An antibody Fv against an RHS repeat protein

The binder covered a patch of loops and neighboring strands on an RHS repeat protein from Alphaproteobacteria, where glycines lay among charged and polar side chains.

Target sequence: MANKRITDLQAKTLPYAGGEVGVVDDGTTTYRADLRYWGLANAAMTYNPDGTMATLTKAGRTTTFTYTDGVLTGTSDGAVSRTFGYDGSGRMTSVTVS

Starting Fv: VH: QVQLQESGPGLVAPSQSLSITCTVSGFSLTDYSVNWVRQPPGKGLEWLGMIRAEGNIYYNSALKSRLSISKDNSKSQVFLKMNSLHTDDTARYYCARLFSYNMDYWGQGTTVTVSS VL: DIVLTQSPASLSASVGETVTITCRASGNVDDRLAWYQQKQGKSPQLLVYYADNLADGVPSRFSGSGSGTQYSLKINSLQPDDFGSYYCQHHDNFRYTFGGGTKLEIK

The two are predicted to dock like this:
């Protein structure tokens, strides 16, 4: 079994799942990741009546935002949920992923 | 539209209890906290307490022994009770919604006079 | 407990003048300070939050500034509708405190 170097990587086909790096090597070929598709997807937003963002749709995935007192308490995209904790002064102190 | 409206007794005798109802519309009490604030005639604003959207209650420490705040989420109502009234408790009483740690919408207030 | 001391307690000024109202805290409030306006016979309204952010719909002739223990509200080009009382407010740990107020009278 030959050792693989970064320069040996092949390009990952679109769409990217996230977490991909800019340089890919599969042990035979070094590839460039096309950064036009990484992190540059168009986005669409909707808003609640109080002006807070209700949803963000990017790369075919919709994230829903939840609030208490207009302060962000959570996000969910159907696969991953986040809950945000705050101290008594209103500073964010934790993110819990589930 | 967001609205808050206070309803209270108007005139109350000393040593009795005060009960005021804040009826809200245009938002849910499960999503927003509500504050109580009073203002004696010709004087400044005094924060009395707050009931949080999740149900936790915070009081002005100087008045805590006489105050009780509660709510009924299904009726969109927040309640203030104050015991052992004194004439110094004569004031206009307001409820106000919390948004981003500030009071963005206020009711018009209800005047309570404590007099024999 | 933080005490907020406003000065002056009252103030008279003419339409078109610029005025500054101050709020001194007995300890660092870390910009958790808001300003409210109460016009004669009306409920209070939020003007400024987190020391220097204008609430929606507030004219740009109002501005907040300050840090630590010293904060100010400035009103440029006073209008007849600006008379009334102004209150600073601090919050910490879900507890709220108001300053004593400043009464602004228009000549």
């Amino acid at each position: 079994m030959a050792n693989k170097r970064i320069t040996d990587l092949q390009a990952k086909t679109l769409p990217y799942a996230g977490g991909e790096v800019g340089v890919v090597d599969d042990g035979t070929t070094t590839y460039r990741a096309d950064l036009r598709y990484w992190g540059l997807a168009n986005a669409a937003m909707t808003y609640n009546p109080d002006g807070t963002m209700a949803t963000l749709t990017k790369a075919g995935r919709t994230t829903t935002f939840t609030y208490t007192d207009g302060v962000l308490t959570g996000t969910s995209d159907g696969a991953v949920s986040r809950t945000f904790g705050y101290d008594g002064s209103g500073r964010m102190t934790s993110v819990t992923v589930s | 539209q967001v609205q808050l409206q206070e309803s209270g007794p108007g005139l109350v005798a000393p040593s009795q209890s005060l009960s005021i109802t804040c009826t809200v519309s245009g938002f849910s009490l499960t999503d927003y906290s509500v504050n109580w604030v009073r203002q004696p005639p010709g004087k400044g604003l005094e924060w009395l307490g707050m009931i949080r959207a999740e149900g936790n209650i915070y009081y002005n420490s100087a008045l805590k022994s006489r105050l009780s705040i509660s709510k009924d989420n299904s009726k969109s109502q927040v309640f203030l009770k104050m015991n052992s009234l004194h004439t110094d408790d004569t004031a206009r009483y307001y409820c106000a919604r919390l948004f981003s740690y500030n009071m963005d919408y206020w009711g018009q207030g209800t005047t309570v006079t404590v007099s024999s | 407990d933080i005490v907020l001391t406003q000065s002056p307690a009252s103030l008279s000024a003419s339409v078109g003048e610029t005025v500054t109202i101050t709020c001194r805290a007995s300890g660092n409030v870390d910009d958790r300070l808001a300003w409210y306006q109460q016009k004669q016979g009306k409920s209070p309204q939020l003007l400024v939050y987190y020391a220097d952010n204008l609430a929606d719909g507030v004219p740009s002739r109002f501005s907040g500034s300050g840090s630590g223990t010293q904060y100010s509200l400035k009103i440029n080009s006073l209008q007849p509708d600006d008379f009334g009382s102004y209150y600073c407010q601090h919050h910490d740990n879900f507890r709220y405190t108001f300053g004593g107020g400043t009464k602004l009278e228009i000549k």

The heavy chain (HC) faced target D50 and the loop bearing D69 and G70, while the light chain (LC) faced the target loop from D87 to R91. Numbering runs sequentially along each chain. All structures were computer models, and all binding outcomes were predictions drawn from them rather than measurements. Each mutant was built on and compared with the baseline, the best design so far.

(1) HC S33N replaced a CDR-H1 serine whose backbone and hydroxyl both hydrogen-bonded to target D69. The mutant was predicted to bind far more weakly and could not be placed reliably. Asparagine can also donate hydrogen bonds, but was probably too bulky here.

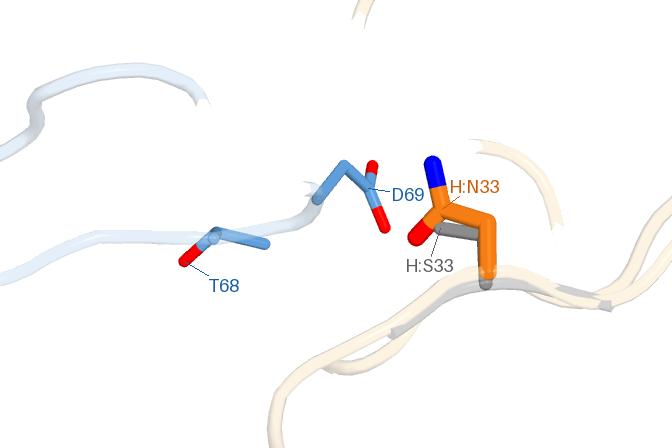
HC S33N overlaid on the baseline pose near target T68 and D69, with the old side chain gray, the new one orange and target residues blue. Here and below, any dashes link polar atoms that lie close in one sampled model; the text counts only contacts that most of the models share.

(2) HC Y101I exchanged a CDR-H3 tyrosine that rested against target V71 and G90. This was predicted to diminish binding, and no dependable pose emerged. A short, branched side chain presumably could not cover that surface as the flat ring had.

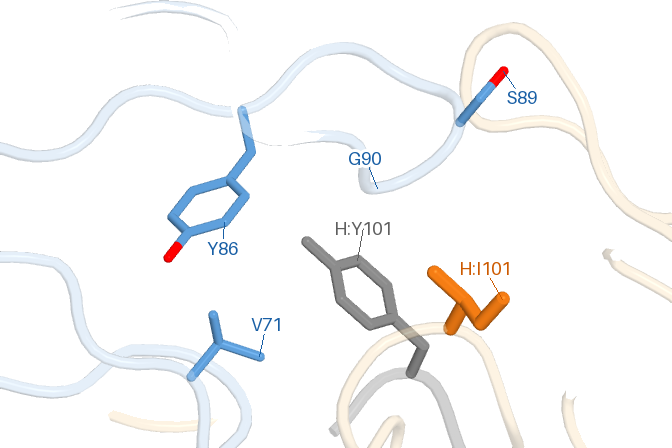
HC Y101I near target V71, Y86, S89 and G90.

(3) LC D92N/N93Y altered CDR-L3, where the aspartate hydrogen-bonded to target S89 and the asparagine's backbone paired with that of target G88. The mutant was expected to be a much weaker binder, with an uncertain pose. Lost charge or added bulk could have been responsible.

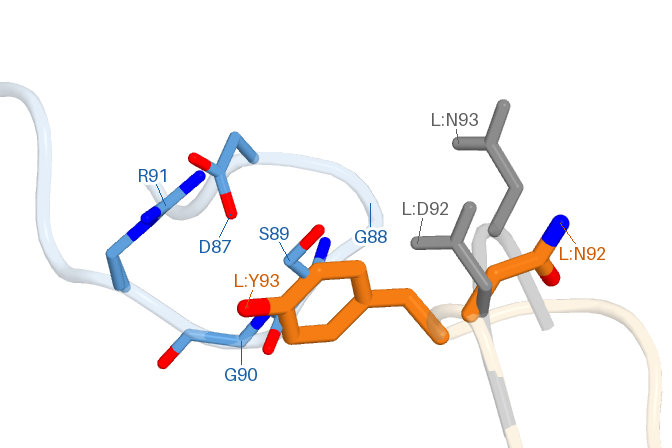
LC D92N/N93Y overlaid on the baseline pose beside target D87 through R91.

(4) HC Y32I/A53S/F99H changed a tyrosine that hydrogen-bonded to target D50 and leaned on D69, an alanine that grazed target T68, and a phenylalanine lying against target D50, T52 and G70. It was predicted to bind more weakly. No reliable complex resulted; isoleucine lacks the tyrosine hydroxyl, but the mutations' effects could not be separated.

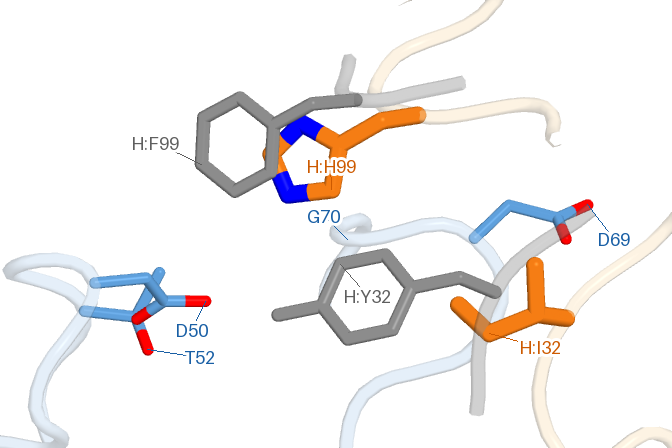
HC Y32I and F99H near target D50, T52, D69 and G70.

(5) HC S33N/R52Y with LC N93R replaced the serine and arginine that held target D69, the latter through a salt bridge, and the asparagine beside target G88. The combination was predicted to diminish binding sharply, leaving the pose unresolved. HC S33N alone had done likewise, so the other mutations could not be judged.

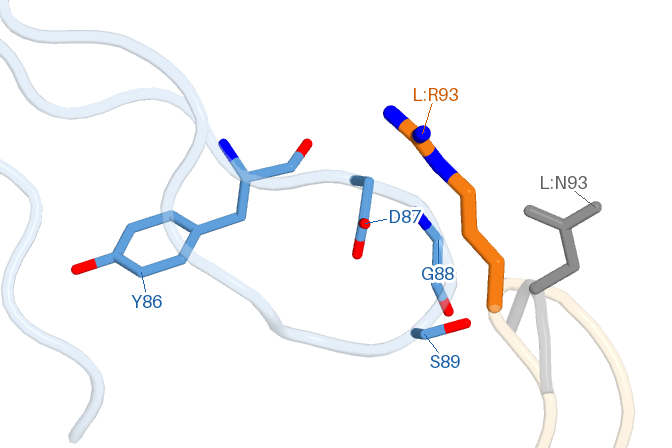
LC N93R overlaid on the baseline pose near target Y86 through S89.

(6) HC S33E/Y101S with LC D92L altered the partners of target D69, V71/G90 and S89, respectively. A far weaker binder was expected, and no convincing pose was found. Glutamate may have repelled target D69, although the ring and the LC carboxylate were lost too.

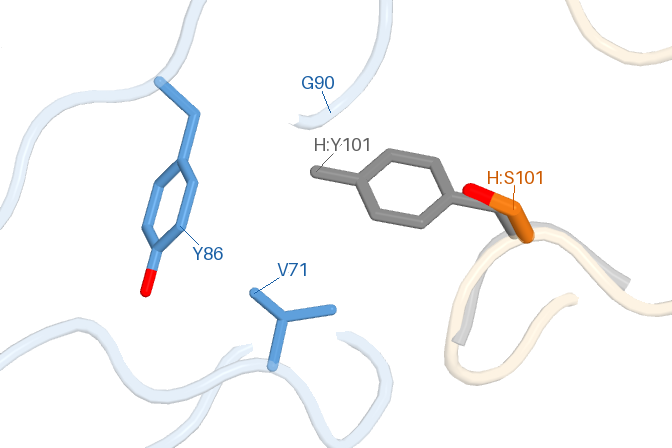
HC Y101S overlaid on the baseline pose near target V71, Y86 and G90.

(7) HC L98P/S100I changed a CDR-H3 leucine that touched target D69 and a serine bonded to it backbone to backbone. Predicted binding was essentially unchanged. Proline kept the contact, while isoleucine kept the backbone bond and also met target G70. Neither original side chain seemed essential.

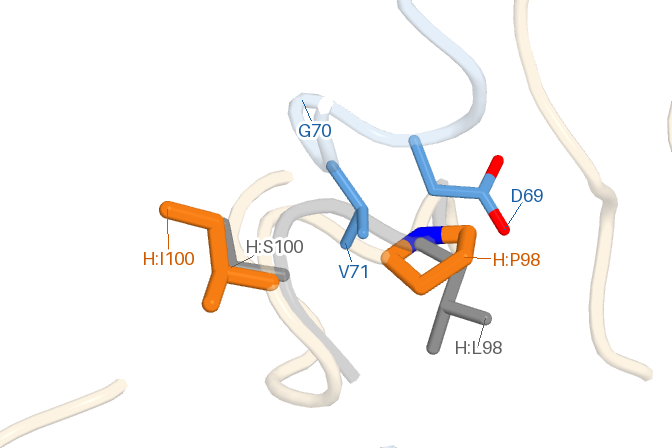
HC L98P/S100I near target D69, G70 and V71.

(8) HC S100R again replaced the serine whose backbone paired with target D69. The mutant was predicted to bind more tightly and became the baseline. Arginine preserved that pairing, lay against target G70 and hydrogen-bonded to its backbone. A long, positive side chain with hydrogen-bond donors plausibly suited this exposed, acidic loop.

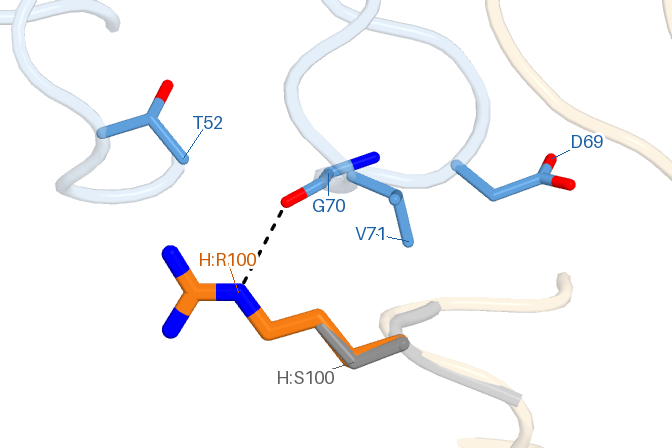
HC S100R near target T52, D69, G70 and V71.

(9) HC A53P with LC D92E changed the CDR-H2 alanine that grazed target T68 and the aspartate hydrogen-bonded to target S89. The pair was predicted to boost binding and was carried forward. Proline settled against target T68. Glutamate only brushed target G88 and S89, but the LC N93 backbone gained a hydrogen bond to S89. Either adjustment might explain the gain.

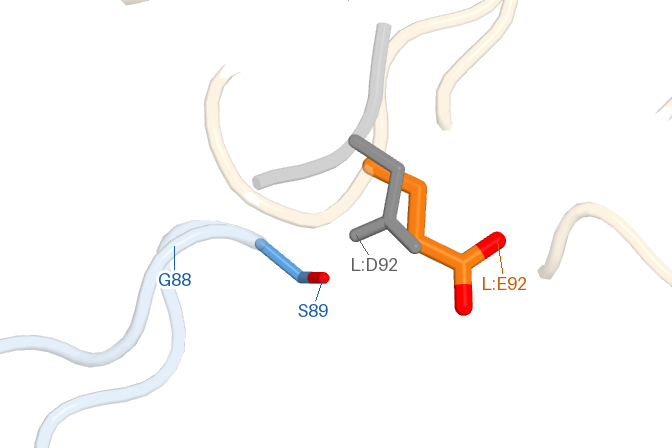
LC D92E near target G88 and S89.

(10) HC Y101N replaced the ring covering target V71 and G90 with a small amide. This mutant was expected to be a weaker binder. Asparagine scarcely reached target G90 and lost V71; LC H91 now pressed on target S89, but LC N93 lost its bond there. As with isoleucine, the missing aromatic surface was the likely cause.

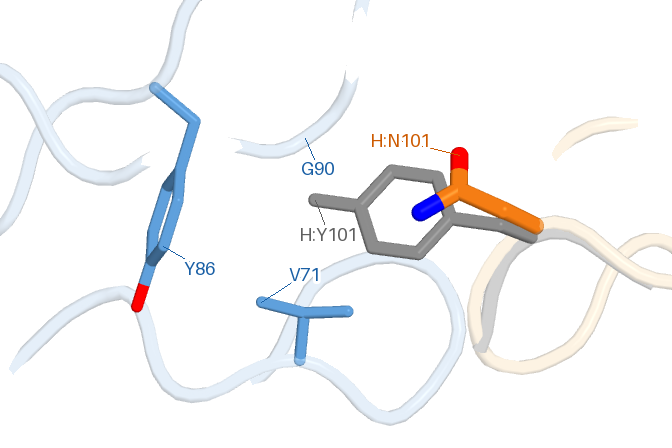
HC Y101N near target V71, Y86 and G90.

(11) HC E54D with LC V29I/H91S changed a glutamate and a valine that had no persistent target contact, and a histidine that only skimmed target S89. The mutant was predicted to bind more tightly, and all three mutations entered the baseline. The new residues made little or no contact themselves. However, LC R32 gained a hydrogen bond to the target S89 backbone and contact with R91, and LC E92 hydrogen-bonded to target S89. The benefit was probably indirect, through repositioned neighbors.

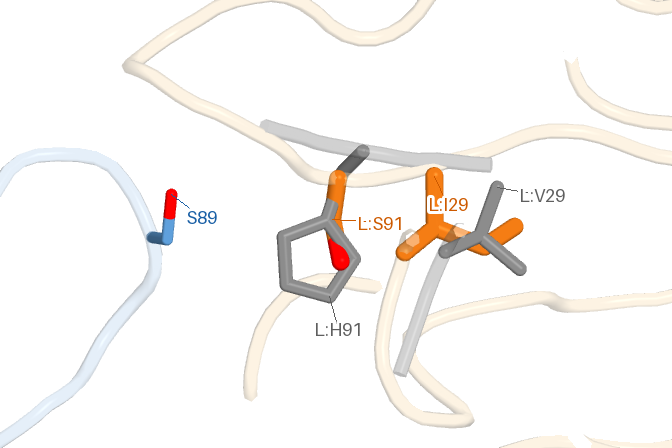
LC V29I/H91S near target S89.

(12) HC R52S/F99N with LC S91N removed the arginine salt-bridged to target D69, the ring against target D50 and G70, and a serine lightly touching target G88 and S89. Much weaker binding was predicted, with no trustworthy pose. Losing both charge pairing and aromatic packing was a plausible cause.

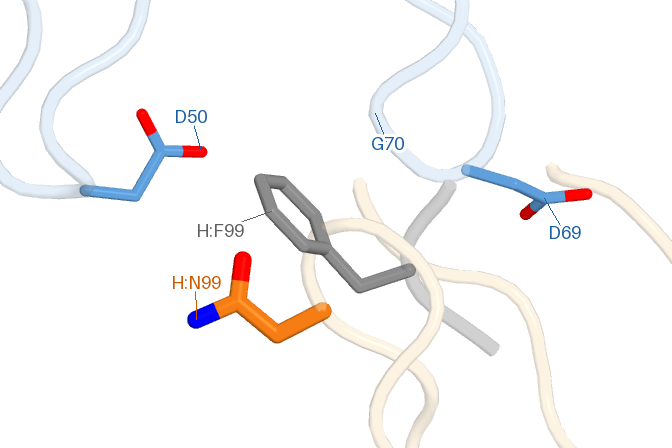
HC F99N near target D50, D69 and G70.

(13) HC S33T/R100K with LC F94Y exchanged the serine bonded to target D69, the arginine bonded to target D69 and G70, and a phenylalanine that lay on target D87 and G88 and paired with the G88 backbone. The mutant was expected to bind about as well as the baseline, which was retained. Threonine kept the serine's bonds, lysine lost only the hydrogen bond to target G70, and tyrosine lost only the D87 contact. Similar chemistry apparently sufficed, so the G70 bond may have been dispensable.

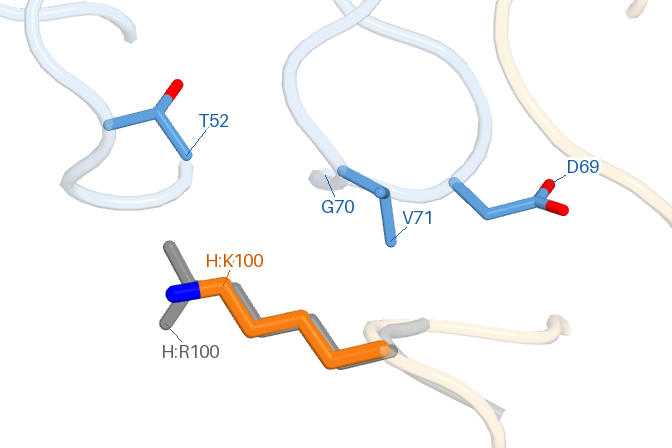
HC R100K near target T52, D69, G70 and V71.

(14) HC Y32K/Y101R with LC R32K replaced the tyrosines on target D50/D69 and V71/G90, and the CDR-L1 arginine that engaged target S89 despite lying near the like-charged R91. These mutations were predicted to diminish binding greatly. The pose was uncertain; flexible, charged side chains were perhaps poor substitutes for the rings.

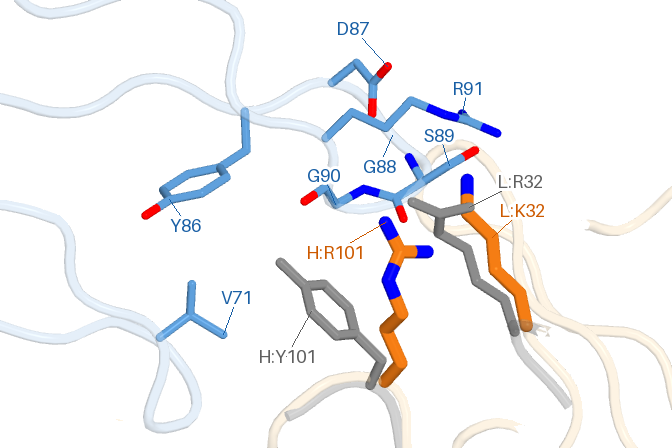
HC Y101R and LC R32K overlaid on the baseline pose near target V71 and Y86 through R91.

(15) HC Y32L/S33R changed the tyrosine bonded to target D50 and the serine bonded to target D69. The mutant was predicted to bind far more weakly and had no reliable pose. Arginine complemented the aspartate's charge but may not have fitted, and leucine could not replace the tyrosine's hydrogen bond.

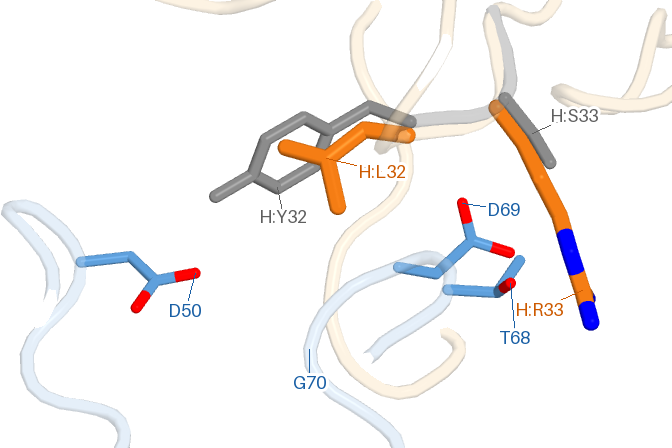
HC Y32L/S33R overlaid on the baseline pose near target D50, T68, D69 and G70.

(16) HC P53K/Y101S with LC F94N replaced the proline on target T68 and the rings on target V71/G90 and D87/G88. It was expected to be a much weaker binder, and its placement remained unclear. The combined loss of packing probably mattered.

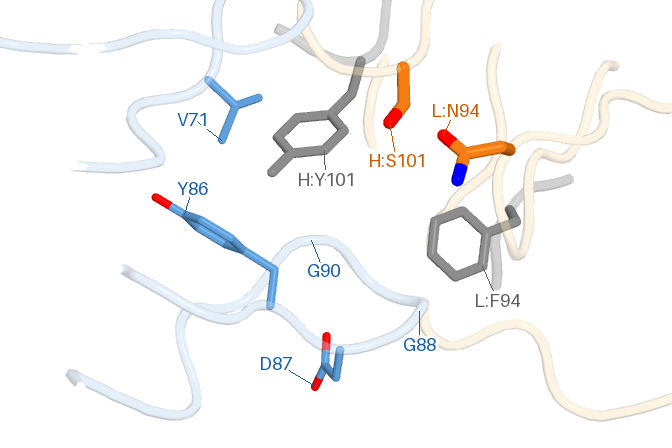
HC Y101S and LC F94N near target V71, Y86, D87, G88 and G90.

The best design was mutant 11, carrying HC A53P/E54D/S100R and LC V29I/H91S/D92E. It was predicted to bind far more tightly than the starting Fv, with moderate confidence in its interface. In the final model, target R91 formed a salt bridge with LC E92 rather than the original partner, LC D30.

Final Fv: VH: QVQLQESGPGLVAPSQSLSITCTVSGFSLTDYSVNWVRQPPGKGLEWLGMIRPDGNIYYNSALKSRLSISKDNSKSQVFLKMNSLHTDDTARYYCARLFRYNMDYWGQGTTVTVSS VL: DIVLTQSPASLSASVGETVTITCRASGNIDDRLAWYQQKQGKSPQLLVYYADNLADGVPSRFSGSGSGTQYSLKINSLQPDDFGSYYCQHSENFRYTFGGGTKLEIK

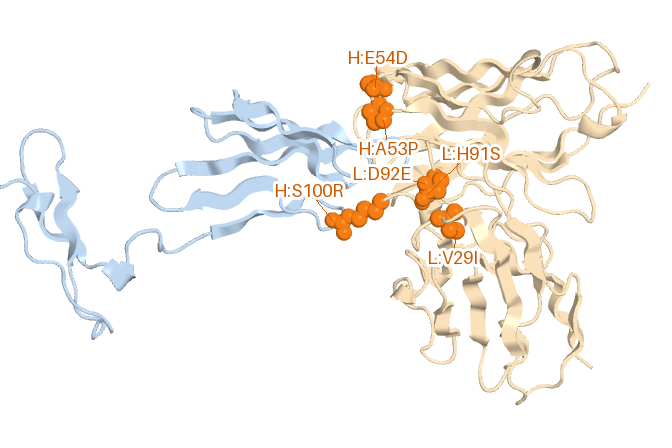
The final complex, with the target pale blue, the binder pale orange and side chains differing from the start as orange spheres.

The predictions favored surrounding target D69 with a small hydroxyl side chain at HC 33, arginine at HC 52, and backbone hydrogen bonds from HC 31 and 100. A long basic side chain suited HC 100, beside target G70. Tyrosine at HC 101 was preferred over target V71 and G90, and the better designs kept aromatic rings at HC 32, HC 99 and LC 94, although those positions changed only in combinations. Along target G88 to R91, the favored arrangement combined LC R32, an acidic LC 92 and backbone bonds from LC 93 and 94. Proline at HC 53 and serine at LC 91 accompanied predicted gains without being tested alone. The models argued against side chains larger than threonine at HC 33, giving up the ring at HC 101, and removing several of these contacts at once.